# Fitting a minibinder to a prolyl 4-hydroxylase domain protein

How does a small protein grip a surface where greasy side chains lie among polar groups and exposed backbone? It must cover the hydrophobic parts without crowding them or stranding a hydrogen-bonding group away from water. That is the problem posed by this site on a prolyl 4-hydroxylase alpha subunit Fe(2+) 2OG dioxygenase domain-containing protein.

Target sequence: MIEVYDNFLPEEVFTPIKEYIFGGQMPWYYSSNSVKKGDNCPQFSHMCYANCIPISDVFERIKPVFATLNPIGINRVKFNATSRTPKIVKKPLHIDITGQCESPDPPYPNVPNYHICVIYFNDNNGYTYFEDGQKIESKENRAVIFEGDLLHAGTSCSDADLRVVLNIDYSKWL

Starting binder, 76 residues: DEELKAFGISEEELRRQFKEHLRFLKHNFGFYPSDDDDDDDDDFPFSFMWGPSEERLYENFKAFVLDVLRYRRRMQ

Computed backbone of the complex, before any changes:
Amino acid sequence: MIEVYDNFLPEEVFTPIKEYIFGGQMPWYYSSNSVKKGDNCPQFSHMCYANCIPISDVFERIKPVFATLNPIGINRVKFNATSRTPKIVKKPLHIDITGQCESPDPPYPNVPNYHICVIYFNDNNGYTYFEDGQKIESKENRAVIFEGDLLHAGTSCSDADLRVVLNIDYSKWL
Amino acid sequence: DEELKAFGISEEELRRQFKEHLRFLKHNFGFYPSDDDDDDDDDFPFSFMWGPSEERLYENFKAFVLDVLRYRRRMQ
């Protein structure tokens, strides 16, 4: 199930985060790949939290996001930024399990409630796409939430300097 | 912790939720705490010095849950 929410975060939550991310003080870390070594899809990232370990002080700035998302457990929280390309470049389809993704080799462990939330921080012509051909356009303060066993990928954009998203891998345990 | 109880969550319940989450991390992300079952093996002594202990991971998990609950109360 793929769910799309426009105006996902309250403006008092969204606006300060966007201003910080685009304000020139956000540290960005370069990677020569987006999904796997050799994929020729370089990007910038900022890891906020992984495996019950806060990684960056930026995590404190985004904690109000989780009041809306209401997770029980967080696996990973990471910002990605992809520089403009002359034509939109599609990154390889993947799943986030084990940090590397090929075509799925079932069976995966049965993990009910494992979800991925992607929050878009600026309007651009890039998108998130799925194996079935669905595309979710990058619209400011939109979230797409989907089950973590779905093959997915982002793209670059050609009409803005950066495409910026927040990726949250999380569980909704009861 | 008295604050946790004020939100209607026992420490016991929170530890149960944490154990489920940690099991998820082990099975799906290959993550193991530093004090995993390797207690007296001389050929790998540095493994327990690499990452946070399970108890430290629990404290981080608990702190996150409390911060979210505090924020929700403030915004609601």
């Amino acid at each position: 199930m793929i769910e799309v929410y426009d105006n996902f975060l309250p403006e008092e939550v969204f606006t300060p985060i966007k201003e910080y991310i685009f304000g020139g003080q956000m540290p960005w870390y370069y990677s020569s790949n987006s999904v796997k070594k050799g994929d020729n899809c370089p990007q910038f990232s900022h890891m906020c939290y992984a495996n019950c370990i806060p990684i960056s002080d930026v995590f404190e700035r985004i904690k109000p996001v989780f009041a809306t998302l209401n997770p029980i457990g967080i696996n990973r929280v990471k910002f990605n930024a992809t520089s403009r390309t002359p034509k939109i470049v599609k990154k390889p389809l993947h799943i986030d399990i084990t940090g590397q993704c090929e075509s799925p080799d079932p069976p995966y462990p049965n993990v009910p409630n494992y979800h991925i939330c992607v929050i878009y921080f600026n309007d651009n012509n890039g998108y998130t796409y799925f194996e079935d051909g669905q595309k979710i356009e990058s619209k400011e303060n939109r979230a797409v939430i989907f089950e973590g066993d779905l093959l997915h990928a982002g793209t670059s954009c050609s009409d803005a300097d950066l495409r910026v998203v927040l990726n949250i891998d999380y569980s909704k345990w009861l | 912790d008295e604050e946790l109880k004020a939100f209607g969550i026992s420490e016991e319940e929170l530890r149960r939720q944490f154990k489920e989450h940690l099991r998820f991390l082990k099975h799906n992300f290959g993550f193991y705490p530093s004090d995993d079952d390797d207690d007296d093996d001389d050929d790998f002594p540095f493994s327990f010095m690499w990452g946070p202990s399970e108890e430290r991971l629990y404290e981080n998990f608990k702190a996150f849950v409390l911060d979210v609950l505090r924020y929700r109360r403030r915004m609601q």

All structures and outcomes here come from computational prediction of the interface, and none is measured. Each variant carries substitutions in the binder and is compared with the incumbent, the best design so far.

## 1. Q17->L/N60->Q

Binder Q17 grazes target I72 and W173, while binder N60 hydrogen-bonds to the backbone of target C52. Does Q17->L/N60->Q give the target a stronger predicted partner?

Result: No, a much weaker one, with no reliable placement. A longer amide may miss the C52 backbone, but either substitution could be responsible.

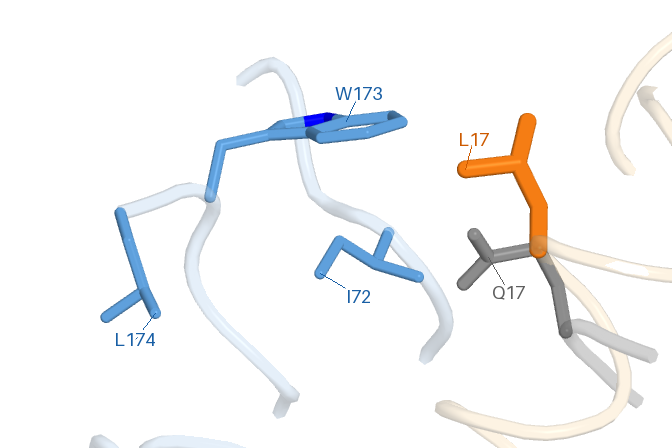
Q17->L near target I72, W173 and L174, with the old side chain gray, the new one orange and target residues blue. In every panel, a dashed line is a polar contact in that particular model; the text follows the consensus of the predictions, so the two can differ.

## 2. L25->Q/D67->I

Binder L25 rests against target N51 and N75. Binder D67 forms a salt bridge with target K63, close to the like charge of target E60. Is L25->Q/D67->I a neutral change for predicted binding?

Result: No, it is highly detrimental, and the binder's position becomes uncertain. Losing a nonpolar contact, the salt bridge or both could explain this.

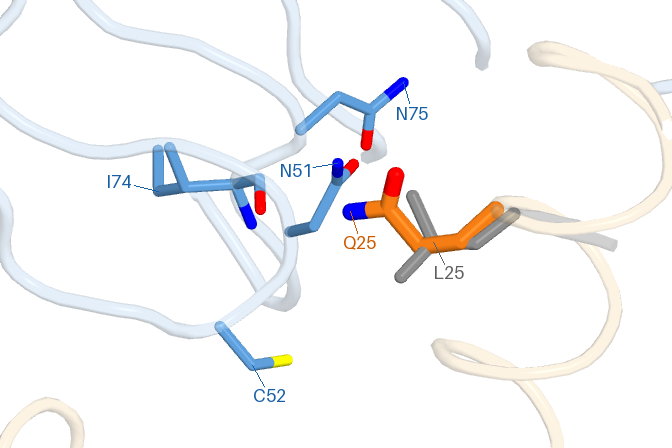
L25->Q, laid onto the earlier pose, near target N51, C52, I74 and N75.

## 3. H21->Y

Binder H21 lies against target G73, I74 and N75 and hydrogen-bonds to the I74 backbone. Assume H21->Y is introduced. Is binding predicted to drop?

Result: Yes, sharply, and no dependable pose emerges. Tyrosine's hydroxyl-tipped ring may be too long for this spot against the target's strand.

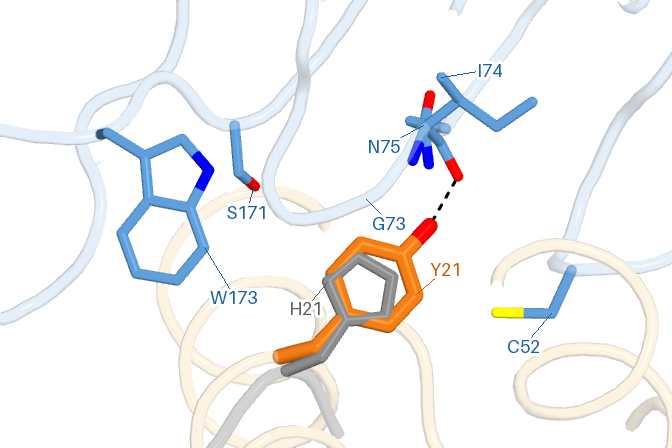
H21->Y beside target G73, I74, N75 and S171.

## 4. N28->W/N60->V

Binder N28 touches target I97 and shares a backbone hydrogen bond with target T98. Binder N60 bonds to the target's C52 backbone. In the model, does N28->W/N60->V improve binding, or is it a liability?

Result: It is a liability, and the docking is uncertain. Valine cannot make asparagine's side-chain hydrogen bond, and tryptophan may be too bulky, but the two effects cannot be separated.

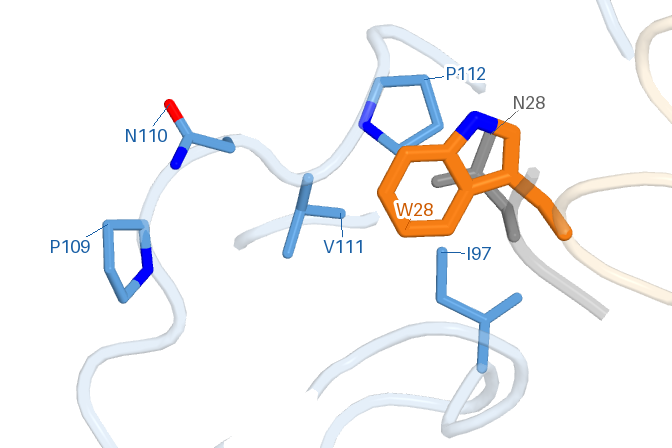
N28->W near target I97, P109, V111 and P112.

## 5. F44->E

Binder F44 sits in a loop with no lasting target contact. Is predicted binding preserved, improved or reduced following F44->E?

Result: Preserved. The glutamate also stays clear of the target, which probably explains the tolerance, although binder H21 loses touch with target N75. The incumbent stays.

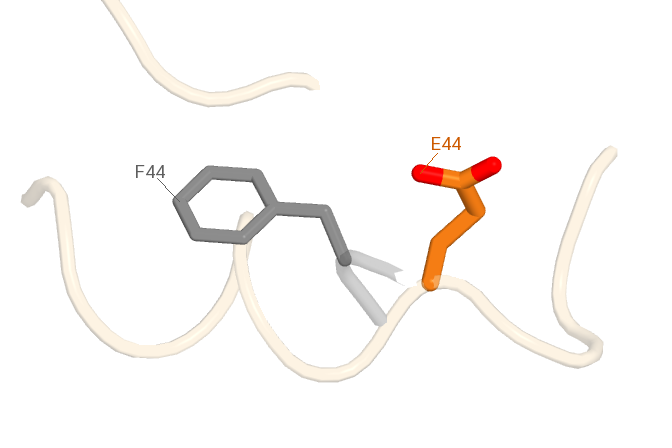
F44->E, with the old binder laid onto the new pose and no target residue near enough to draw.

## 6. F24->I/F64->Y

Binder F24 contacts target N75, V111 and Y114. Binder F64, on helix 4, nestles among target F59, F66, P71 and I74. Would you expect F24->I/F64->Y to push affinity up or down?

Result: Down, by prediction, with no settled pose. A hydroxyl may be costly in the greasy surroundings of position 64, though the branched isoleucine could also be at fault.

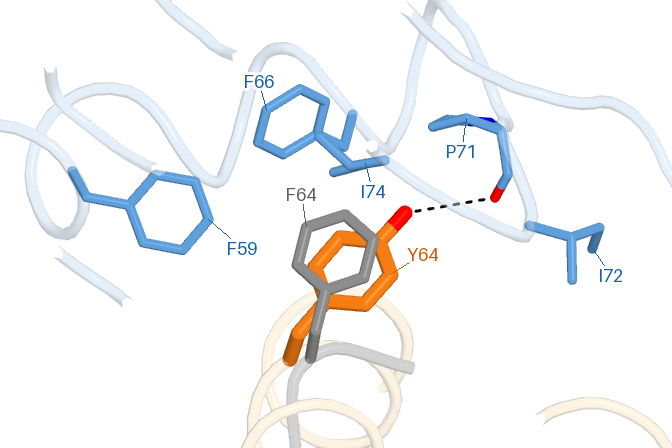
F64->Y among target F59, F66, P71 and I74.

## 7. H21->F

Binder H21 covers target G73 through N75 and bonds to the I74 backbone. Does H21->F give the target a stronger predicted partner?

Result: No, an equivalent one. The pose shifts, and the phenyl ring meets target C52, G73 and I74. Nonpolar packing plausibly offsets the lost hydrogen bond, and the contrast with tyrosine suggests that the hydroxyl is the trouble in variant 3. The starting design remains the incumbent.

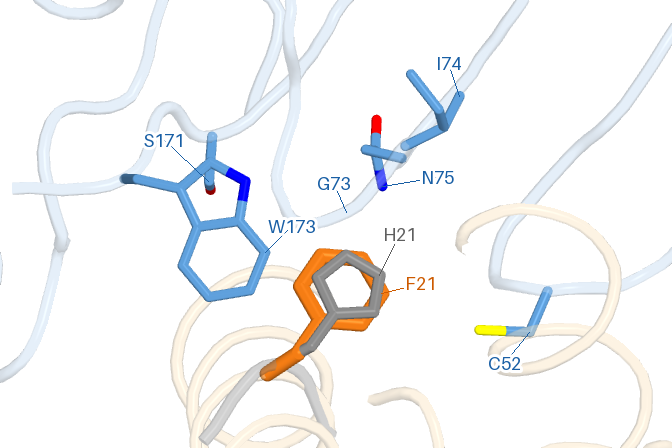
H21->F beside target C52, G73, I74 and N75.

## 8. P52->M/R72->F

Binder P52, in a loop, leans on target I53. Binder R72 touches target A67 and hydrogen-bonds to its backbone. Is P52->M/R72->F neutral as far as predicted binding goes?

Result: No, it is very damaging, and the complex cannot be modelled with confidence. Phenylalanine cannot supply arginine's hydrogen bond, and removing proline may loosen the loop. Either could matter.

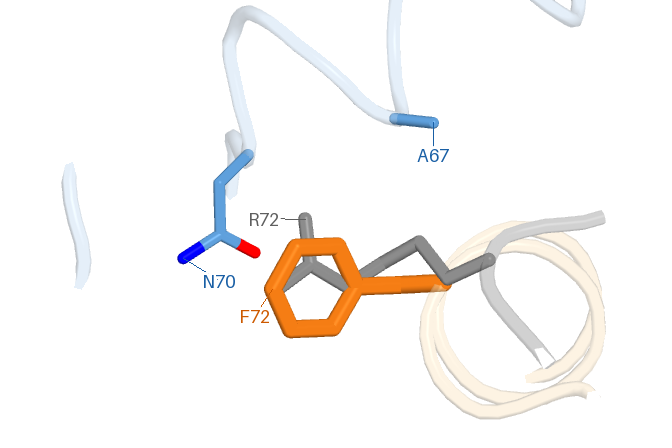
R72->F near target A67 and N70.

## 9. F24->L/N28->Y

Binder F24 touches target N75, V111 and Y114. One helical turn along, binder N28 meets target I97 and T98. Assume F24->L/N28->Y is introduced. Is binding predicted to drop?

Result: No, it is predicted to rise greatly, and this variant becomes the incumbent. Binder L24 keeps target V111, while Y28 lies against target P109, V111 and P112. Elsewhere, binder I9 and V65 gain target W173, and binder H21 loses target N75. An aromatic ring plausibly suits this proline-rich loop, with the smaller leucine making room, but the credit belongs to the pair.

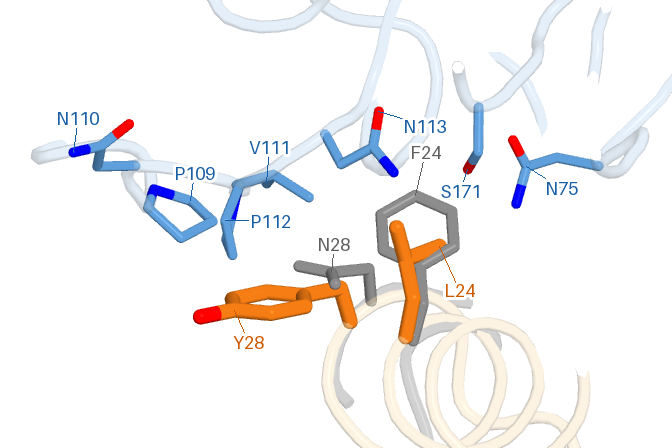
F24->L/N28->Y near target N75, P109, V111 and P112.

## 10. F46->Y

Binder F46, on helix 3, has no consistent contact with the target. Is F46->Y predicted to improve binding, or to be a liability?

Result: Neither; it is neutral and is not kept. The added hydroxyl finds no steady partner on the target, so it presumably has little to gain or disturb.

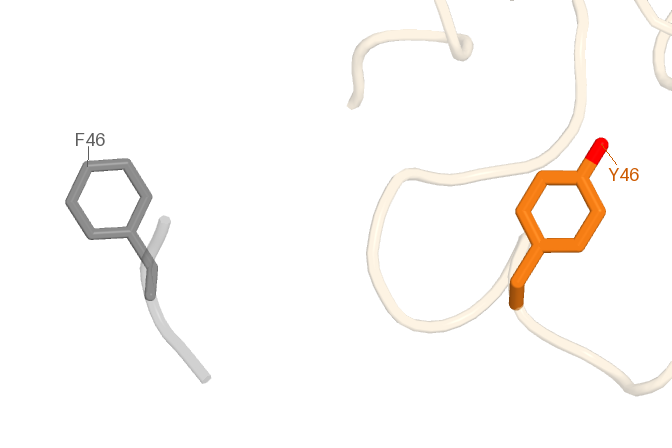
F46->Y, with the old binder laid onto the new pose and no target residue within drawing range.

## 11. L24->Y

In the incumbent, binder L24 touches target V111. Is modelled binding preserved, improved or reduced following L24->Y?

Result: Reduced. The tyrosine contacts target V111 and S171 and hydrogen-bonds to the target's P112 backbone. Binder N60 and R72 gain contacts too, but binder I9 loses target W173, and binder Q17 and F61 lose target I72. The larger ring may reseat the binder at the expense of that hydrophobic patch.

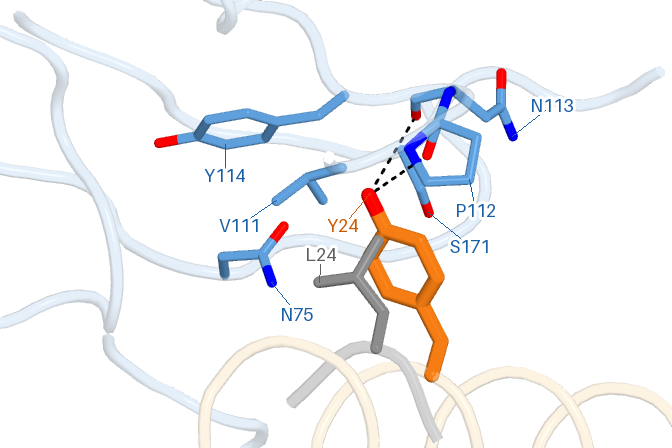
L24->Y near target V111, P112, Y114 and S171.

## 12. Y28->V

Binder Y28 spans target P109, V111 and P112. In your view, does Y28->V push predicted affinity up or down?

Result: Down. Valine reaches target V111 and Y114 but neither proline. Some new contacts form elsewhere, while binder F31 loses target I53 and binder L57 loses target C52 and I53. This single substitution shows that tyrosine contributes, probably through its reach across the loop.

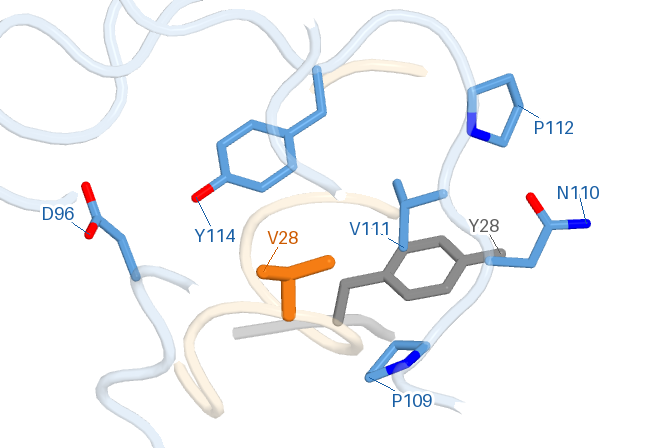
Y28->V near target P109, V111, P112 and Y114.

## 13. V68->R

Binder V68, on helix 4, sits against target F66. Does V68->R give the target a stronger predicted partner than the incumbent?

Result: No, a far weaker one, with no trustworthy pose. A long, charged side chain probably fits poorly where a compact hydrophobic one meets the target's ring.

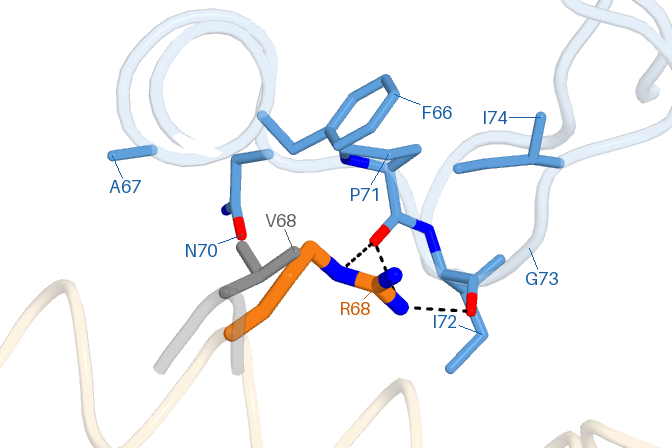
V68->R near target F66, A67, P71 and I74.

## 14. H21->F

In the incumbent, which carries L24 and Y28, binder H21 touches target G73 and I74 and bonds to the I74 backbone. Is H21->F neutral for predicted binding here?

Result: No, it is beneficial, and F21 joins the incumbent. The ring contacts target C52, G73, I74 and S171, while binder L25 loses target N75. The same substitution is neutral in variant 7, so the changes at 24 and 28 may position helix 2 to make better use of the ring.

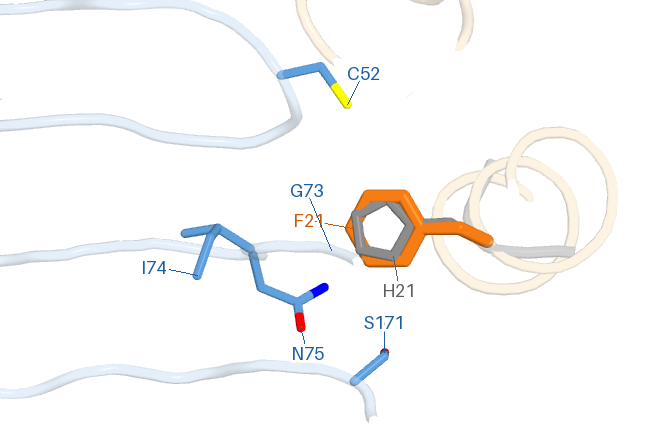
H21->F among target C52, G73, I74 and S171.

## 15. F21->I/Y28->I

Binder F21 meets target C52, G73, I74 and S171, and binder Y28 now rests on target V111 and P112. Assume F21->I/Y28->I is introduced. Is binding predicted to drop?

Result: Yes, steeply, and the binder has no clear placement. Isoleucine is hydrophobic but lacks a flat face, so shape probably matters at one or both positions.

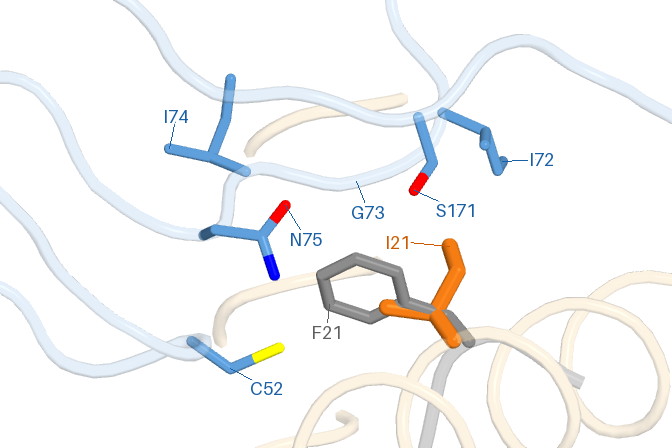
F21->I, laid onto the earlier pose, near target C52, G73, I74 and S171.

## 16. F48->P

Binder F48, on helix 3, makes no persistent target contact. Does F48->P improve predicted binding, or is it a liability?

Result: Neither, and the incumbent stays. Proline also remains off the target. It often disrupts helices, so an unchanged interface need not mean an equally stable fold.

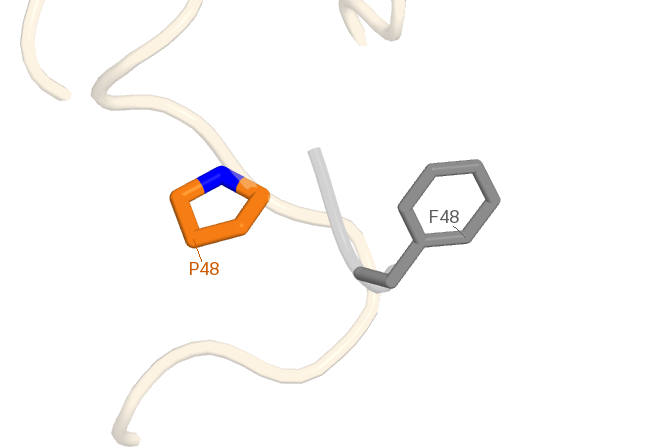
F48->P, with no target residue close enough to draw.

## 17. I9->V/Q17->E

Binder I9 touches target W173. Binder Q17 contacts target I72 and W173 and hydrogen-bonds to the target's L174 backbone. Is predicted binding preserved, improved or reduced following I9->V/Q17->E?

Result: Reduced. Valine still reaches W173. Glutamate touches I72 and L174 but loses W173 and the hydrogen bond, perhaps because it lacks glutamine's amide donor. The shorter valine may contribute as well.

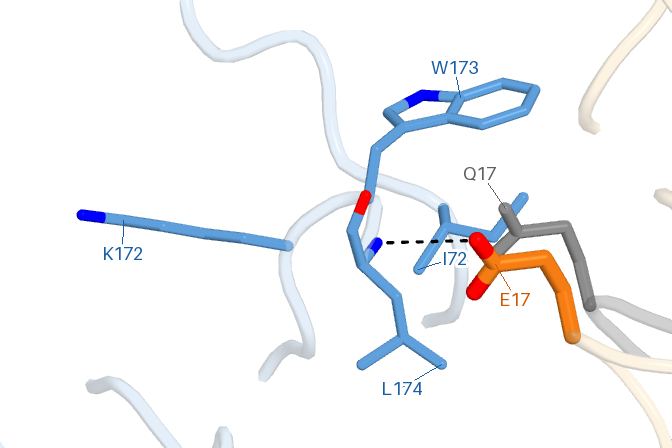
Q17->E near target I72, K172, W173 and L174.

## What this target wants from a binder

The best design is variant 14, which carries H21->F/F24->L/N28->Y. It is predicted to bind far better than the start, with a confidently modelled interface.

Final binder: DEELKAFGISEEELRRQFKEFLRLLKHYFGFYPSDDDDDDDDDFPFSFMWGPSEERLYENFKAFVLDVLRYRRRMQ

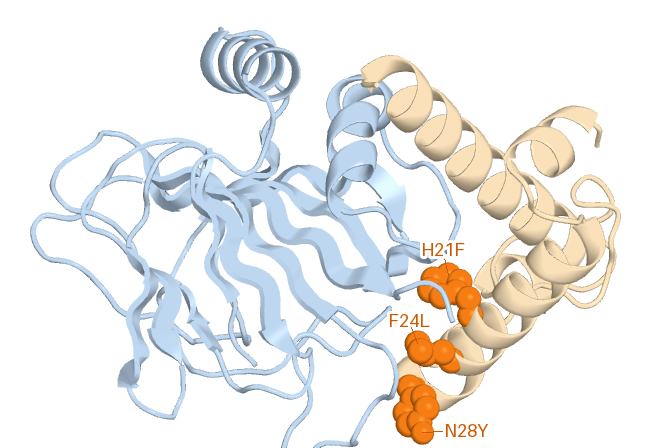
The final complex, with the target pale blue, the binder pale orange and the substituted side chains as orange spheres.

On binder helix 2, the predictions favor phenylalanine at 21 against target C52, G73 and I74, leucine at 24, and tyrosine at 28 across target V111 and P112. They disfavor tyrosine at 21 or 24 and valine at 28, so each ring needs the right place.

Helix 4 supplies the other main hydrophobic surface. Binder L57 and F61 cover target C52, F64 sits among target F59, F66, P71 and I74, and a compact, nonpolar V68 meets target F66, where arginine is strongly disfavored. Binder I9 and V65 add packing on target W173.

The predictions also favor keeping the backbone hydrogen bonds made by binder Q17, N60 and R72, and the salt bridge from binder D67 to target K63, although these residues are changed only in paired substitutions. The substitutions at binder positions 44, 46 and 48, away from the target, offer no predicted gain.